Ribosome-binding factor A is a small bacterial protein that helps the small ribosomal subunit mature, and the stretch used here may be only one domain of it. The binder is a 74-residue minibinder, mostly two long helices joined by a loop.

Target, ribosome-binding factor A: MPGRPQRVGDQIRAELSTLLLRSVRDPAVRLVTLTHVQLSRDLQHARVYYTAPIDASKVETQRGLRRATTFLRSHLGRRMRLRHVPELTFVYDDSFEREQRIAQVLEELHMNAPQSEDNGDNGDDSSTD

Starting binder: SEEEELIRDLRESVRNLKKQYINLVVKYISFVKKNPGGSASKLAKKFFRRAERQFKIRMENYREKLDVVLEKLQ

Co-folded model of the target and the binder:
């Protein structure tokens, strides 16, 4: 079962998602999605993972999130009734892109490998043609 | 309008995400067909499952945003 930091982190993700959706009008962060939150054990630091559309500027998105941080923390504390609102650090979540790159590398290695056994048609010395 | 432009941008983002996912699925299927039951296929399945989870999370988040924007047009 997830511990308290993970449960609170999941709640933070949900609340921040709602705030970004309904309360923040900055166009730089309009299409941002929050994928998960890693909250420290002492509940003082939250690493908030996010994505943006492929054509969005990563720099402008990060700047927009920084501009919104004070607003987000203030409202987060109010909505969750936290004694101490964690510091928020926004981190781009590149996991989907990494999985695509790994898949591409695997495909390139397979395409460049000699084709002797897997086809069953090597038309050479392993069987009589 | 601003809302109509946002809807277009969200729909384009969803379309692009779907394209990325379809390309990944095609690569995964091709790799598994050429490497049945091997260690490399098990590794590729692991990466595919992680990518599928990330795709579903991102799709749900775009759906939520689209629903909110459409509600504002009411």
């Amino acid at each position: 079962m997830p511990g308290r930091p993970q449960r609170v982190g999941d709640q933070i993700r949900a609340e921040l998602s709602t705030l970004l959706l309904r309360s923040v009008r900055d166009p730089a962060v309009r299409l941002v999605t929050l994928t998960h939150v890693q909250l420290s054990r002492d509940l003082q630091h939250a690493r908030v993972y996010y994505t943006a559309p492929i054509d969005a500027s990563k720099v402008e998105t990060q700047r927009g999130l920084r501009r919104a941080t004070t607003f987000l923390r203030s409202h987060l504390g109010r909505r969750m009734r936290l004694r101490h609102v964690p510091e928020l650090t926004f981190v781009y979540d590149d996991s989907f892109e990494r999985e695509q790159r790994i898949a591409q590398v695997l495909e390139e290695l397979h395409m460049n490998a000699p084709q002797s056994e897997d086809n069953g048609d090597n038309g050479d010395d392993s069987s009589t043609d | 309008s601003e809302e109509e432009e946002l809807i277009r941008d969200l729909r384009e983002s969803v379309r692009n995400l779907k394209k990325q996912y379809i390309n990944l699925v095609v690569k995964y299927i091709s790799f598994v067909k050429k490497n049945p039951g091997g260690s490399a296929s098990k590794l590729a399945k692991k990466f595919f499952r992680r990518a599928e989870r990330q795709f579903k999370i991102r799709m749900e988040n775009y759906r939520e945003k689209l629903d909110v924007v459409l509600e504002k047009l009411q």

The site on the target had two parts. One was a helix that offered greasy side chains (Phe96, Ile102, Ala103, Leu106) among polar and acidic ones (Glu99, Gln100, Gln104, Glu107), with His110 at its far end. The other was made of strands and loops, running from Arg30 through Thr35 and from Thr51 through Ile54, with Leu21 and Asp93 close by. In the starting model, helix 1 of the binder lay along both parts. Helix 2 did the same, and its Arg50, Arg58 and Lys65 reached acidic residues or exposed backbone on the target. All structures and binding outcomes described here were computed from predicted interfaces; none has been measured.

The first mutant carried leucine 24 to methionine, in the middle of helix 1. The sequence containing this substitution was predicted to bind the target far more tightly, and it became the current lead. Leu24 had rested only against the target's Gln100. Met24 also reached Phe96, Glu99 and Ala103, and the binder's Lys27 gained a salt bridge with Glu107. A longer, flexible nonpolar side chain probably filled this part of the helix surface better.

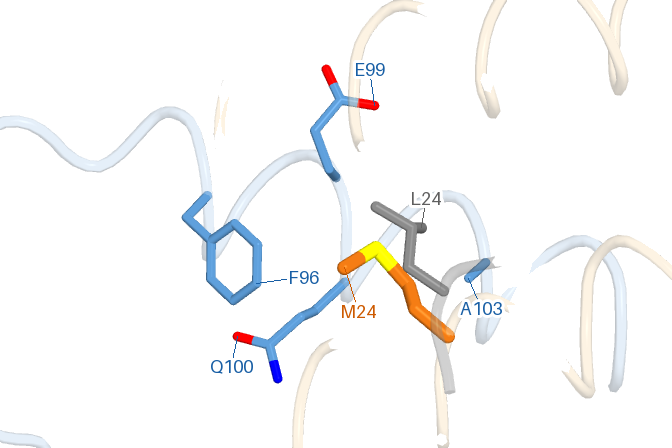
Leucine 24 to methionine, with the old side chain in gray, the new one in orange and the target's Phe96, Glu99, Gln100 and Ala103 in blue. Only one of the repeated predictions is pictured each time, with dashes for its possible hydrogen bonds; some don't hold up in repeat predictions, and the text doesn't count them.

The same position was then changed from methionine 24 to serine. Next to the current lead, this mutant was predicted to bind the target worse, and the methionine stayed. Ser24 only grazed Gln100, so the contacts with Phe96, Glu99 and Ala103 were gone, and Lys27 lost its hydrogen bond to Gln104. Serine is probably too short and too polar to cover this greasy patch.

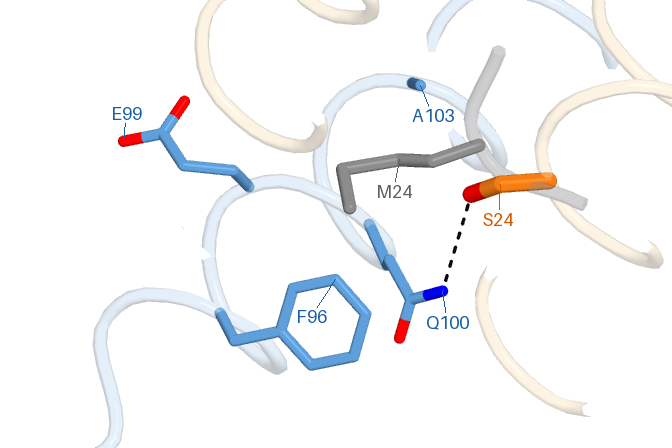
Methionine 24 to serine, beside the target's Phe96, Glu99, Gln100 and Ala103.

Another mutant had arginine 58 to tyrosine, on helix 2. The substitution was predicted to render the binder far less potent at binding the target, and it was dropped. In the lead, Arg58 lay against Thr51 and Phe96, formed a salt bridge with Asp93 and hydrogen-bonded to that residue's backbone. The tyrosine version gave no reliable placement, so its own contacts could not be read. Tyrosine has no positive charge to offer Asp93, which may be the reason.

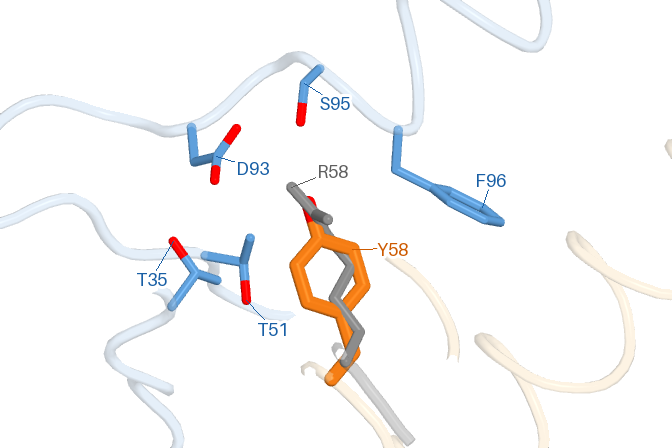
Arginine 58 to tyrosine, beside the target's Thr35, Thr51, Asp93, Ser95 and Phe96.

Serine 30 to glutamate came next, near the end of helix 1. The sequence containing it was predicted to bind the target far more loosely, and the lead was unchanged. Ser30 had made only a slight contact with His110, and Glu30 made no lasting one. The binder's Phe31 gained contact with His110, but Lys27 lost its salt bridge with Glu107. An added negative charge so near an acidic part of the target was probably unwelcome.

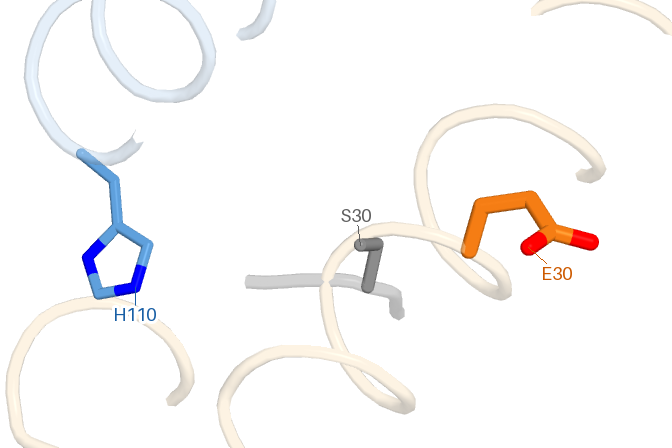
Serine 30 to glutamate, beside the target's His110.

One mutant combined four substitutions: leucine 17 to threonine, lysine 34 to glutamine, phenylalanine 47 to methionine and lysine 72 to arginine. Next to the current lead, it was predicted to bind the target worse, and none of the four was kept. Leu17 had sat against Phe96, which Thr17 hardly met, and the binder's Tyr21 lost the same partner. Gln34 still touched His110 and added a hydrogen bond to it. Met47 kept Ile102 and reached Glu99. Arg72 hydrogen-bonded to the backbone of Leu21 but put its positive charge close to the target's Arg25. The weakened cover over Phe96 may have mattered most, though the four changes were not separated.

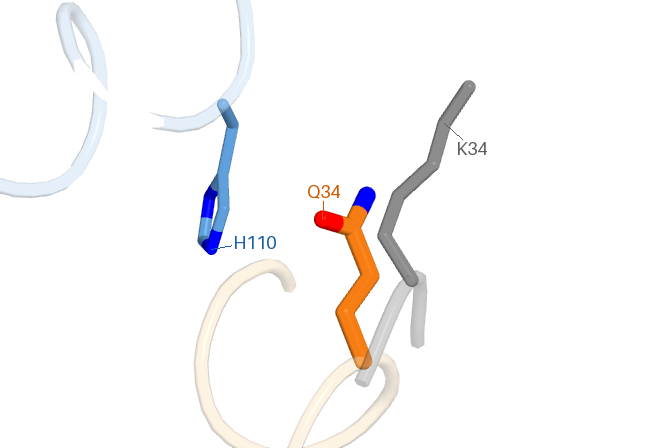
Lysine 34 to glutamine, beside the target's His110.

Position 58 was revisited with arginine 58 to tryptophan. This was predicted to render the binder far less potent at binding the target, and arginine remained in the lead. The contacts at stake were again those with Thr51, Phe96 and Asp93, and again the model settled on no dependable arrangement. Tryptophan is large and aromatic but uncharged, so it could not replace the salt bridge with Asp93.

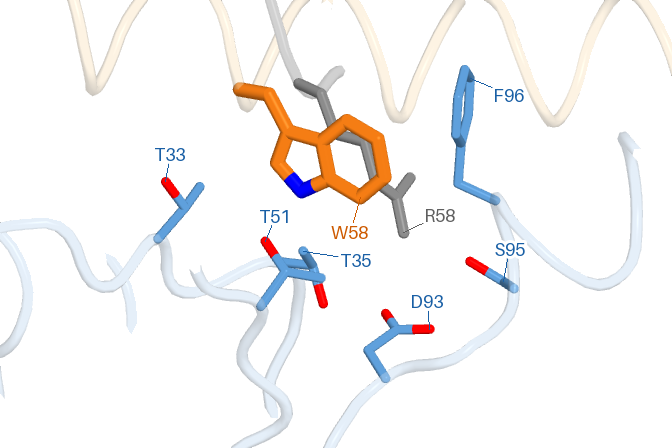
Arginine 58 to tryptophan, beside the target's Thr33, Thr35, Thr51, Asp93, Ser95 and Phe96.

A second group of four joined glutamate 2 to methionine, aspartate 9 to glycine, lysine 27 to asparagine and glutamine 54 to asparagine. The sequence containing them was predicted to bind the target far more loosely, and all four were discarded. In the lead, Glu2 lightly touched Arg30 and Asp9 lay against Leu31. Lys27 held Glu107 through a salt bridge and Gln104 through a hydrogen bond, while Gln54 hydrogen-bonded to Ser95. No trustworthy pose came out for the mutant. Loss of the charge on Lys27 is one plausible contributor, but no single change can be blamed.

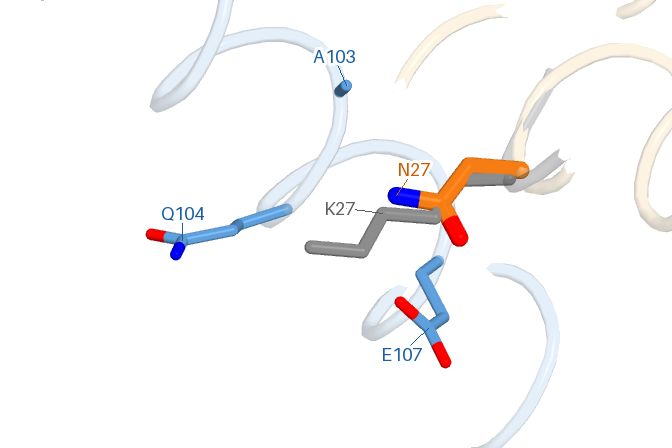
Lysine 27 to asparagine, beside the target's Ala103, Gln104 and Glu107.

In the middle of helix 1, tyrosine 21 to histidine was tested alone. Next to the current lead, this mutant was predicted to bind the target far worse, and Tyr21 was retained. Tyr21 had rested against the target's Phe96; the histidine version could not be placed with confidence. Histidine's ring is smaller and more polar, so it was probably a poorer partner for Phe96.

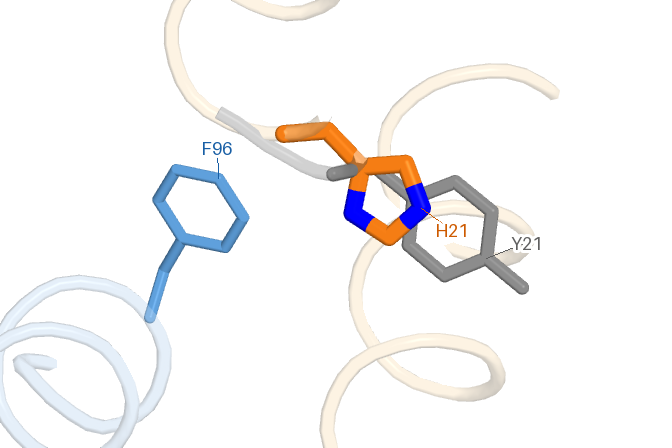
Tyrosine 21 to histidine, beside the target's Phe96.

Near the start of helix 1, leucine 6 was changed to tyrosine. The substitution was predicted to render the binder more potent at binding the target, and this mutant became the current lead, carrying Tyr6 together with Met24. Leu6 had touched only Leu31. Tyr6 kept that contact, added one with Arg30 and hydrogen-bonded to the backbone of Arg30. Tyrosine probably suited this edge because it pairs a broad ring with a polar hydroxyl.

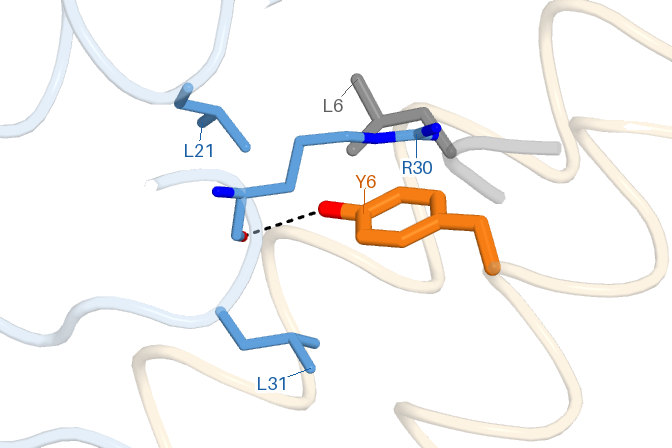
Leucine 6 to tyrosine, beside the target's Leu21, Arg30 and Leu31.

Another four-part mutant held isoleucine 29 to leucine, arginine 50 to methionine, glutamate 64 to methionine and lysine 65 to phenylalanine. The sequence containing them was predicted to bind the target far more loosely, and the lead did not change. Ile29 had no lasting contact with the target, and Glu64 had only a faint one with Leu21. Arg50 paired with Glu99, and Lys65 lay against Leu21 and Leu31 while hydrogen-bonding to the backbone of Arg30 and Val32. The mutant's interface could not be resolved. Phenylalanine cannot make Lys65's hydrogen bonds, which may have contributed, but the effects were not isolated.

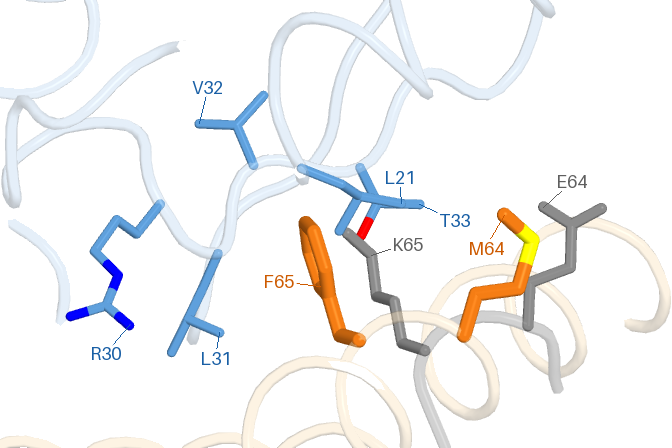
Lysine 65 to phenylalanine and glutamate 64 to methionine, beside the target's Leu21, Arg30, Leu31, Val32 and Thr33.

Arginine 50 to serine was then tried alone on helix 2. Next to the current lead, this mutant was predicted to bind the target about equally well, so the lead stood. Arg50 had both touched Glu99 and formed a salt bridge with it; Ser50 kept a hydrogen bond to the same residue. That remaining polar link may have offset the lost charge pairing.

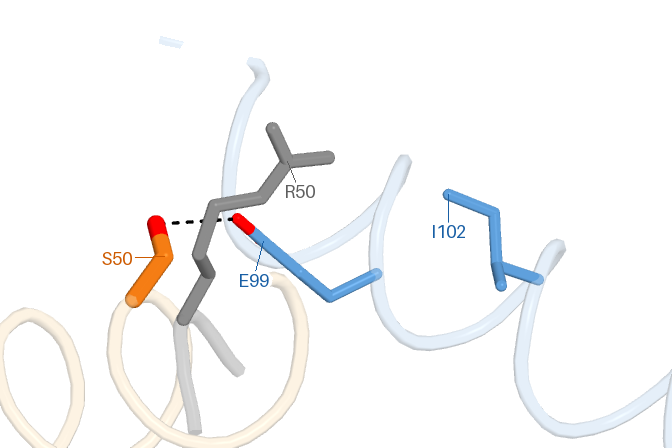
Arginine 50 to serine, beside the target's Glu99 and Ile102.

The next mutant combined tyrosine 6 to glutamine, tyrosine 21 to methionine, phenylalanine 47 to tyrosine and arginine 50 to lysine. Together they were predicted to render the binder far less potent at binding the target, and none was carried forward. At risk were Tyr6's contacts with Arg30 and Leu31, Tyr21's with Phe96, Phe47's with Ile102 and Arg50's salt bridge with Glu99. No firm binding arrangement was obtained to show what replaced them. Two aromatic rings were lost at once, a possible cause, but the four changes cannot be told apart.

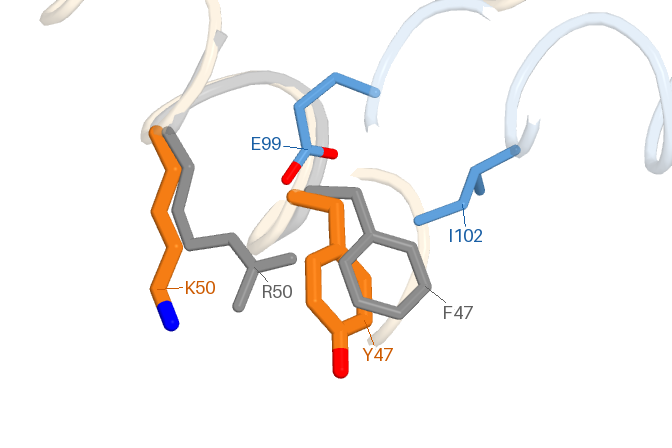
Arginine 50 to lysine and phenylalanine 47 to tyrosine, with the mutant laid onto the earlier design's pose, beside the target's Glu99 and Ile102.

Isoleucine 29 to proline followed, within helix 1. The sequence containing it was predicted to bind the target far more loosely, and Ile29 stayed. This residue had made no steady contact with the target, so no lost partner explains the result, and the mutant's pose was unreliable. Proline disrupts helices, so the damage was probably to the binder's own shape.

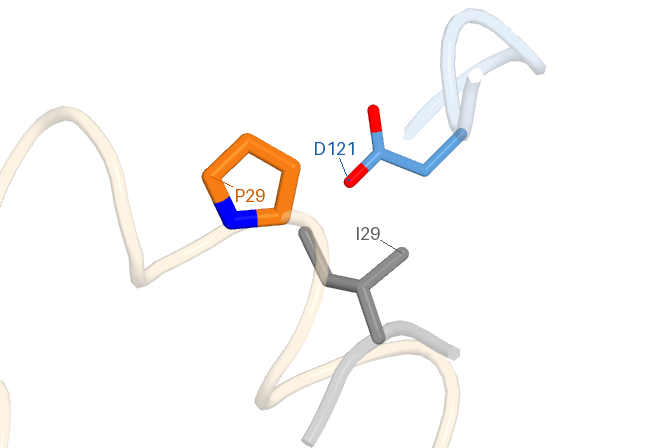
Isoleucine 29 to proline, with the mutant laid onto the earlier design's pose, beside the target's Asp121.

Position 21 came up again, now as tyrosine 21 to phenylalanine. Next to the current lead, this mutant was predicted to bind the target about equally well, and the lead kept its tyrosine. Phe21 lay against the target's Phe96 just as Tyr21 had, and Lys27 gained a contact with Gln104. The hydroxyl therefore seemed dispensable, while the large ring was preserved.

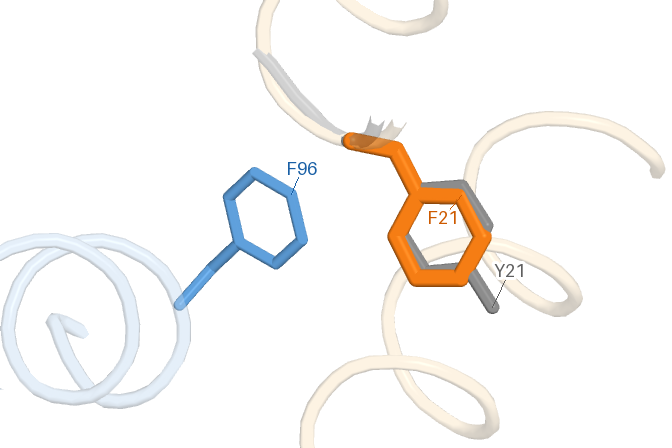
Tyrosine 21 to phenylalanine, with the old binder laid onto the new pose, beside the target's Phe96.

On helix 2, phenylalanine 47 to valine was tested by itself. It was predicted to render the binder neither clearly more nor less potent at binding the target, and the lead was not replaced. Phe47 had touched Ile102; Val47 kept that contact and met Glu99 as well. Elsewhere, Ala51 gained contact with Phe96, while Arg58 lost a hydrogen bond to Thr51. A smaller nonpolar side chain apparently served about as well against Ile102.

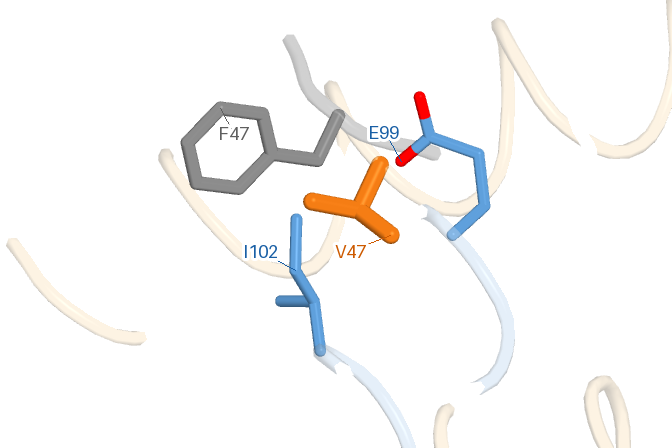
Phenylalanine 47 to valine, beside the target's Glu99 and Ile102.

In the loop between the helices, asparagine 35 was changed to glutamine. The sequence containing this substitution was predicted to bind the target far more loosely, and Asn35 was kept. Neither side chain had a steady contact with the target, yet the binder sat differently in the new model. The contacts do not explain why so modest a change should matter.

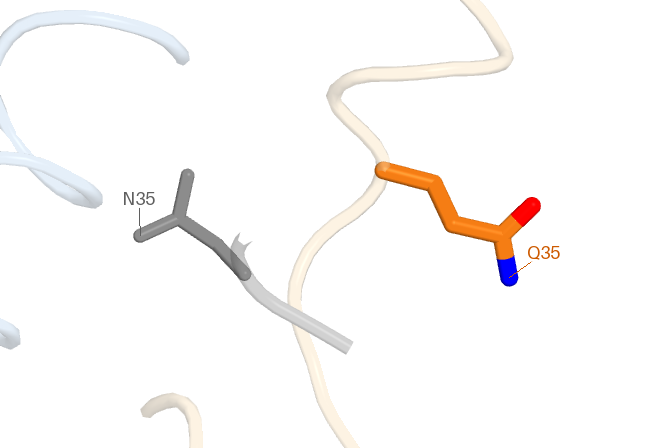
Asparagine 35 to glutamine, with the old binder laid onto the new pose and no target residue close enough to be drawn.

Tyrosine 62 to glutamate was made towards the end of helix 2. Next to the current lead, this mutant was predicted to bind the target far worse, and it was set aside. Tyr62 had brushed Leu31, Thr33 and Pro53 only lightly, and the glutamate version yielded no pose worth interpreting. A charged side chain was probably a poor match for the nonpolar Leu31 and Pro53.

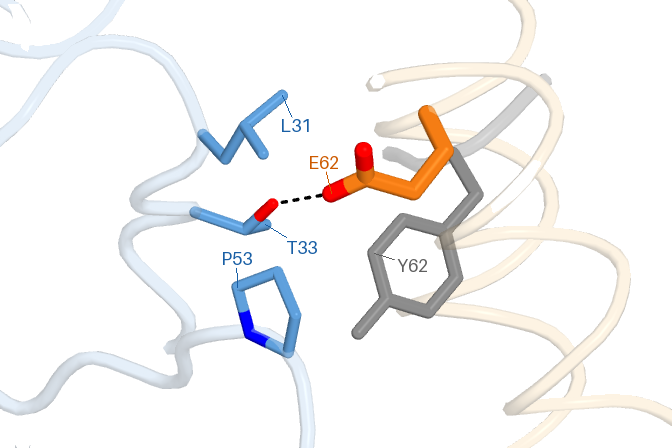
Tyrosine 62 to glutamate, beside the target's Leu31, Thr33 and Pro53.

A further combination contained glutamate 3 to aspartate, serine 13 to alanine, tyrosine 28 to leucine and phenylalanine 47 to valine. Together they were predicted to render the binder more potent at binding the target, and all four entered the current lead beside Tyr6 and Met24. Position 3 had no steady contact before or after, and Ala13 still touched Pro53 as Ser13 had. Leu28 gained contact with Ala103, where Tyr28 had held nothing steadily. Val47 again met Glu99 and Ile102, Leu43 also reached Ile102, and Asn61 gained a hydrogen bond to the backbone of Val32. Better nonpolar contact along the target's helix may account for the gain. Valine 47 alone had made little difference, but the other three were never tested singly.

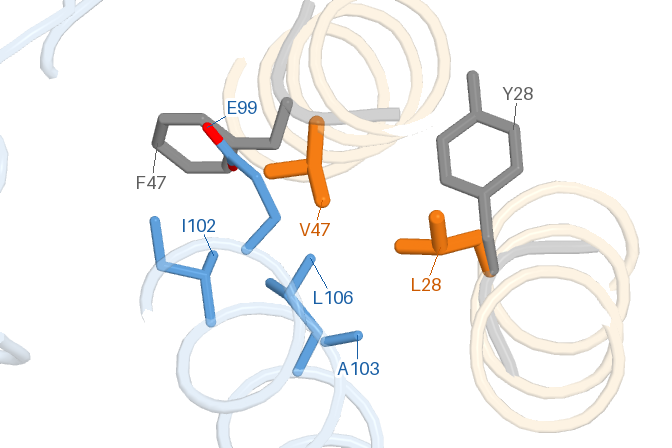
Tyrosine 28 to leucine and phenylalanine 47 to valine, with the old binder laid onto the new pose, beside the target's Glu99, Ile102, Ala103 and Leu106.

Arginine 50 to methionine was then tested alone on this lead. The sequence containing it was predicted to bind the target with about the same tightness, and Arg50 remained. Met50 gave up the salt bridge with Glu99 but still lay against that residue, while Lys27 gained contacts with Ala103 and Gln104. The remaining contact, with those gains, may have made up for the lost charge pair.

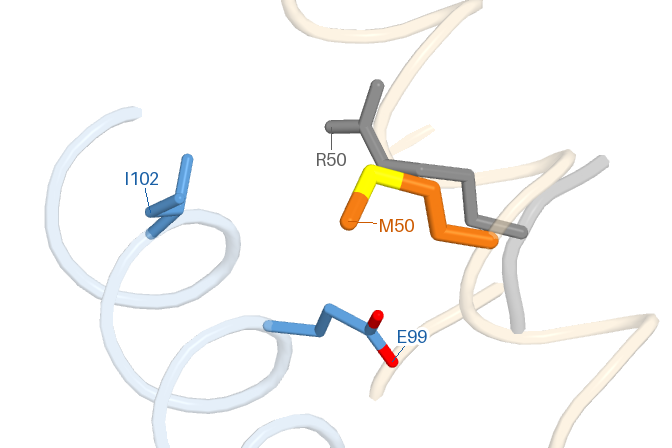
Arginine 50 to methionine, beside the target's Glu99 and Ile102.

The best design overall was therefore the lead with Asp3, Tyr6, Ala13, Met24, Leu28 and Val47. It was predicted to bind far better than the starting binder, through an interface modelled with confidence.

Best design: SEDEEYIRDLREAVRNLKKQYINMVVKLISFVKKNPGGSASKLAKKVFRRAERQFKIRMENYREKLDVVLEKLQ

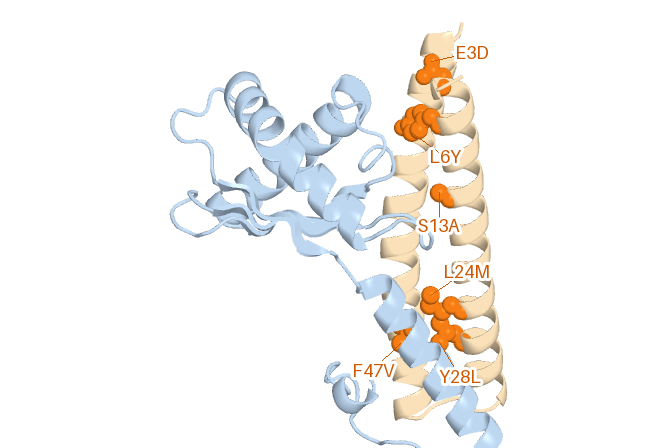
The whole final complex, with the target in pale blue, the binder in pale orange and the side chains that differ from the start as orange spheres.

The predictions favored a binder that covers the target's greasy helix with well-sized nonpolar side chains and keeps its charged and polar groups at the edges. Position 24 faced Phe96, Glu99 and Gln100 and favored methionine over both leucine and serine. Position 21 needed a large aromatic ring against Phe96: tyrosine and phenylalanine were about equal, and histidine was far worse. Position 47 accepted phenylalanine or valine beside Ile102. Leucine at 28 looked promising against Ala103, but it was tested only in company.

At the strand and loop end, tyrosine suited position 6, beside Arg30 and Leu31. Arginine at 58, close to Asp93 in several models, should be kept, since neither large aromatic replacement was tolerated. Lys27, near Glu107, and Lys65, near the backbone of Arg30 and Val32, are also sensible to keep, although they were changed only within failing groups. Position 50 was more forgiving: arginine, serine and methionine were predicted to perform alike beside Glu99.

The things to avoid were a short polar residue at 24, glutamate at 30 or 62, and proline within helix 1. The loop residue Asn35 is best left alone, even though its contacts do not show why.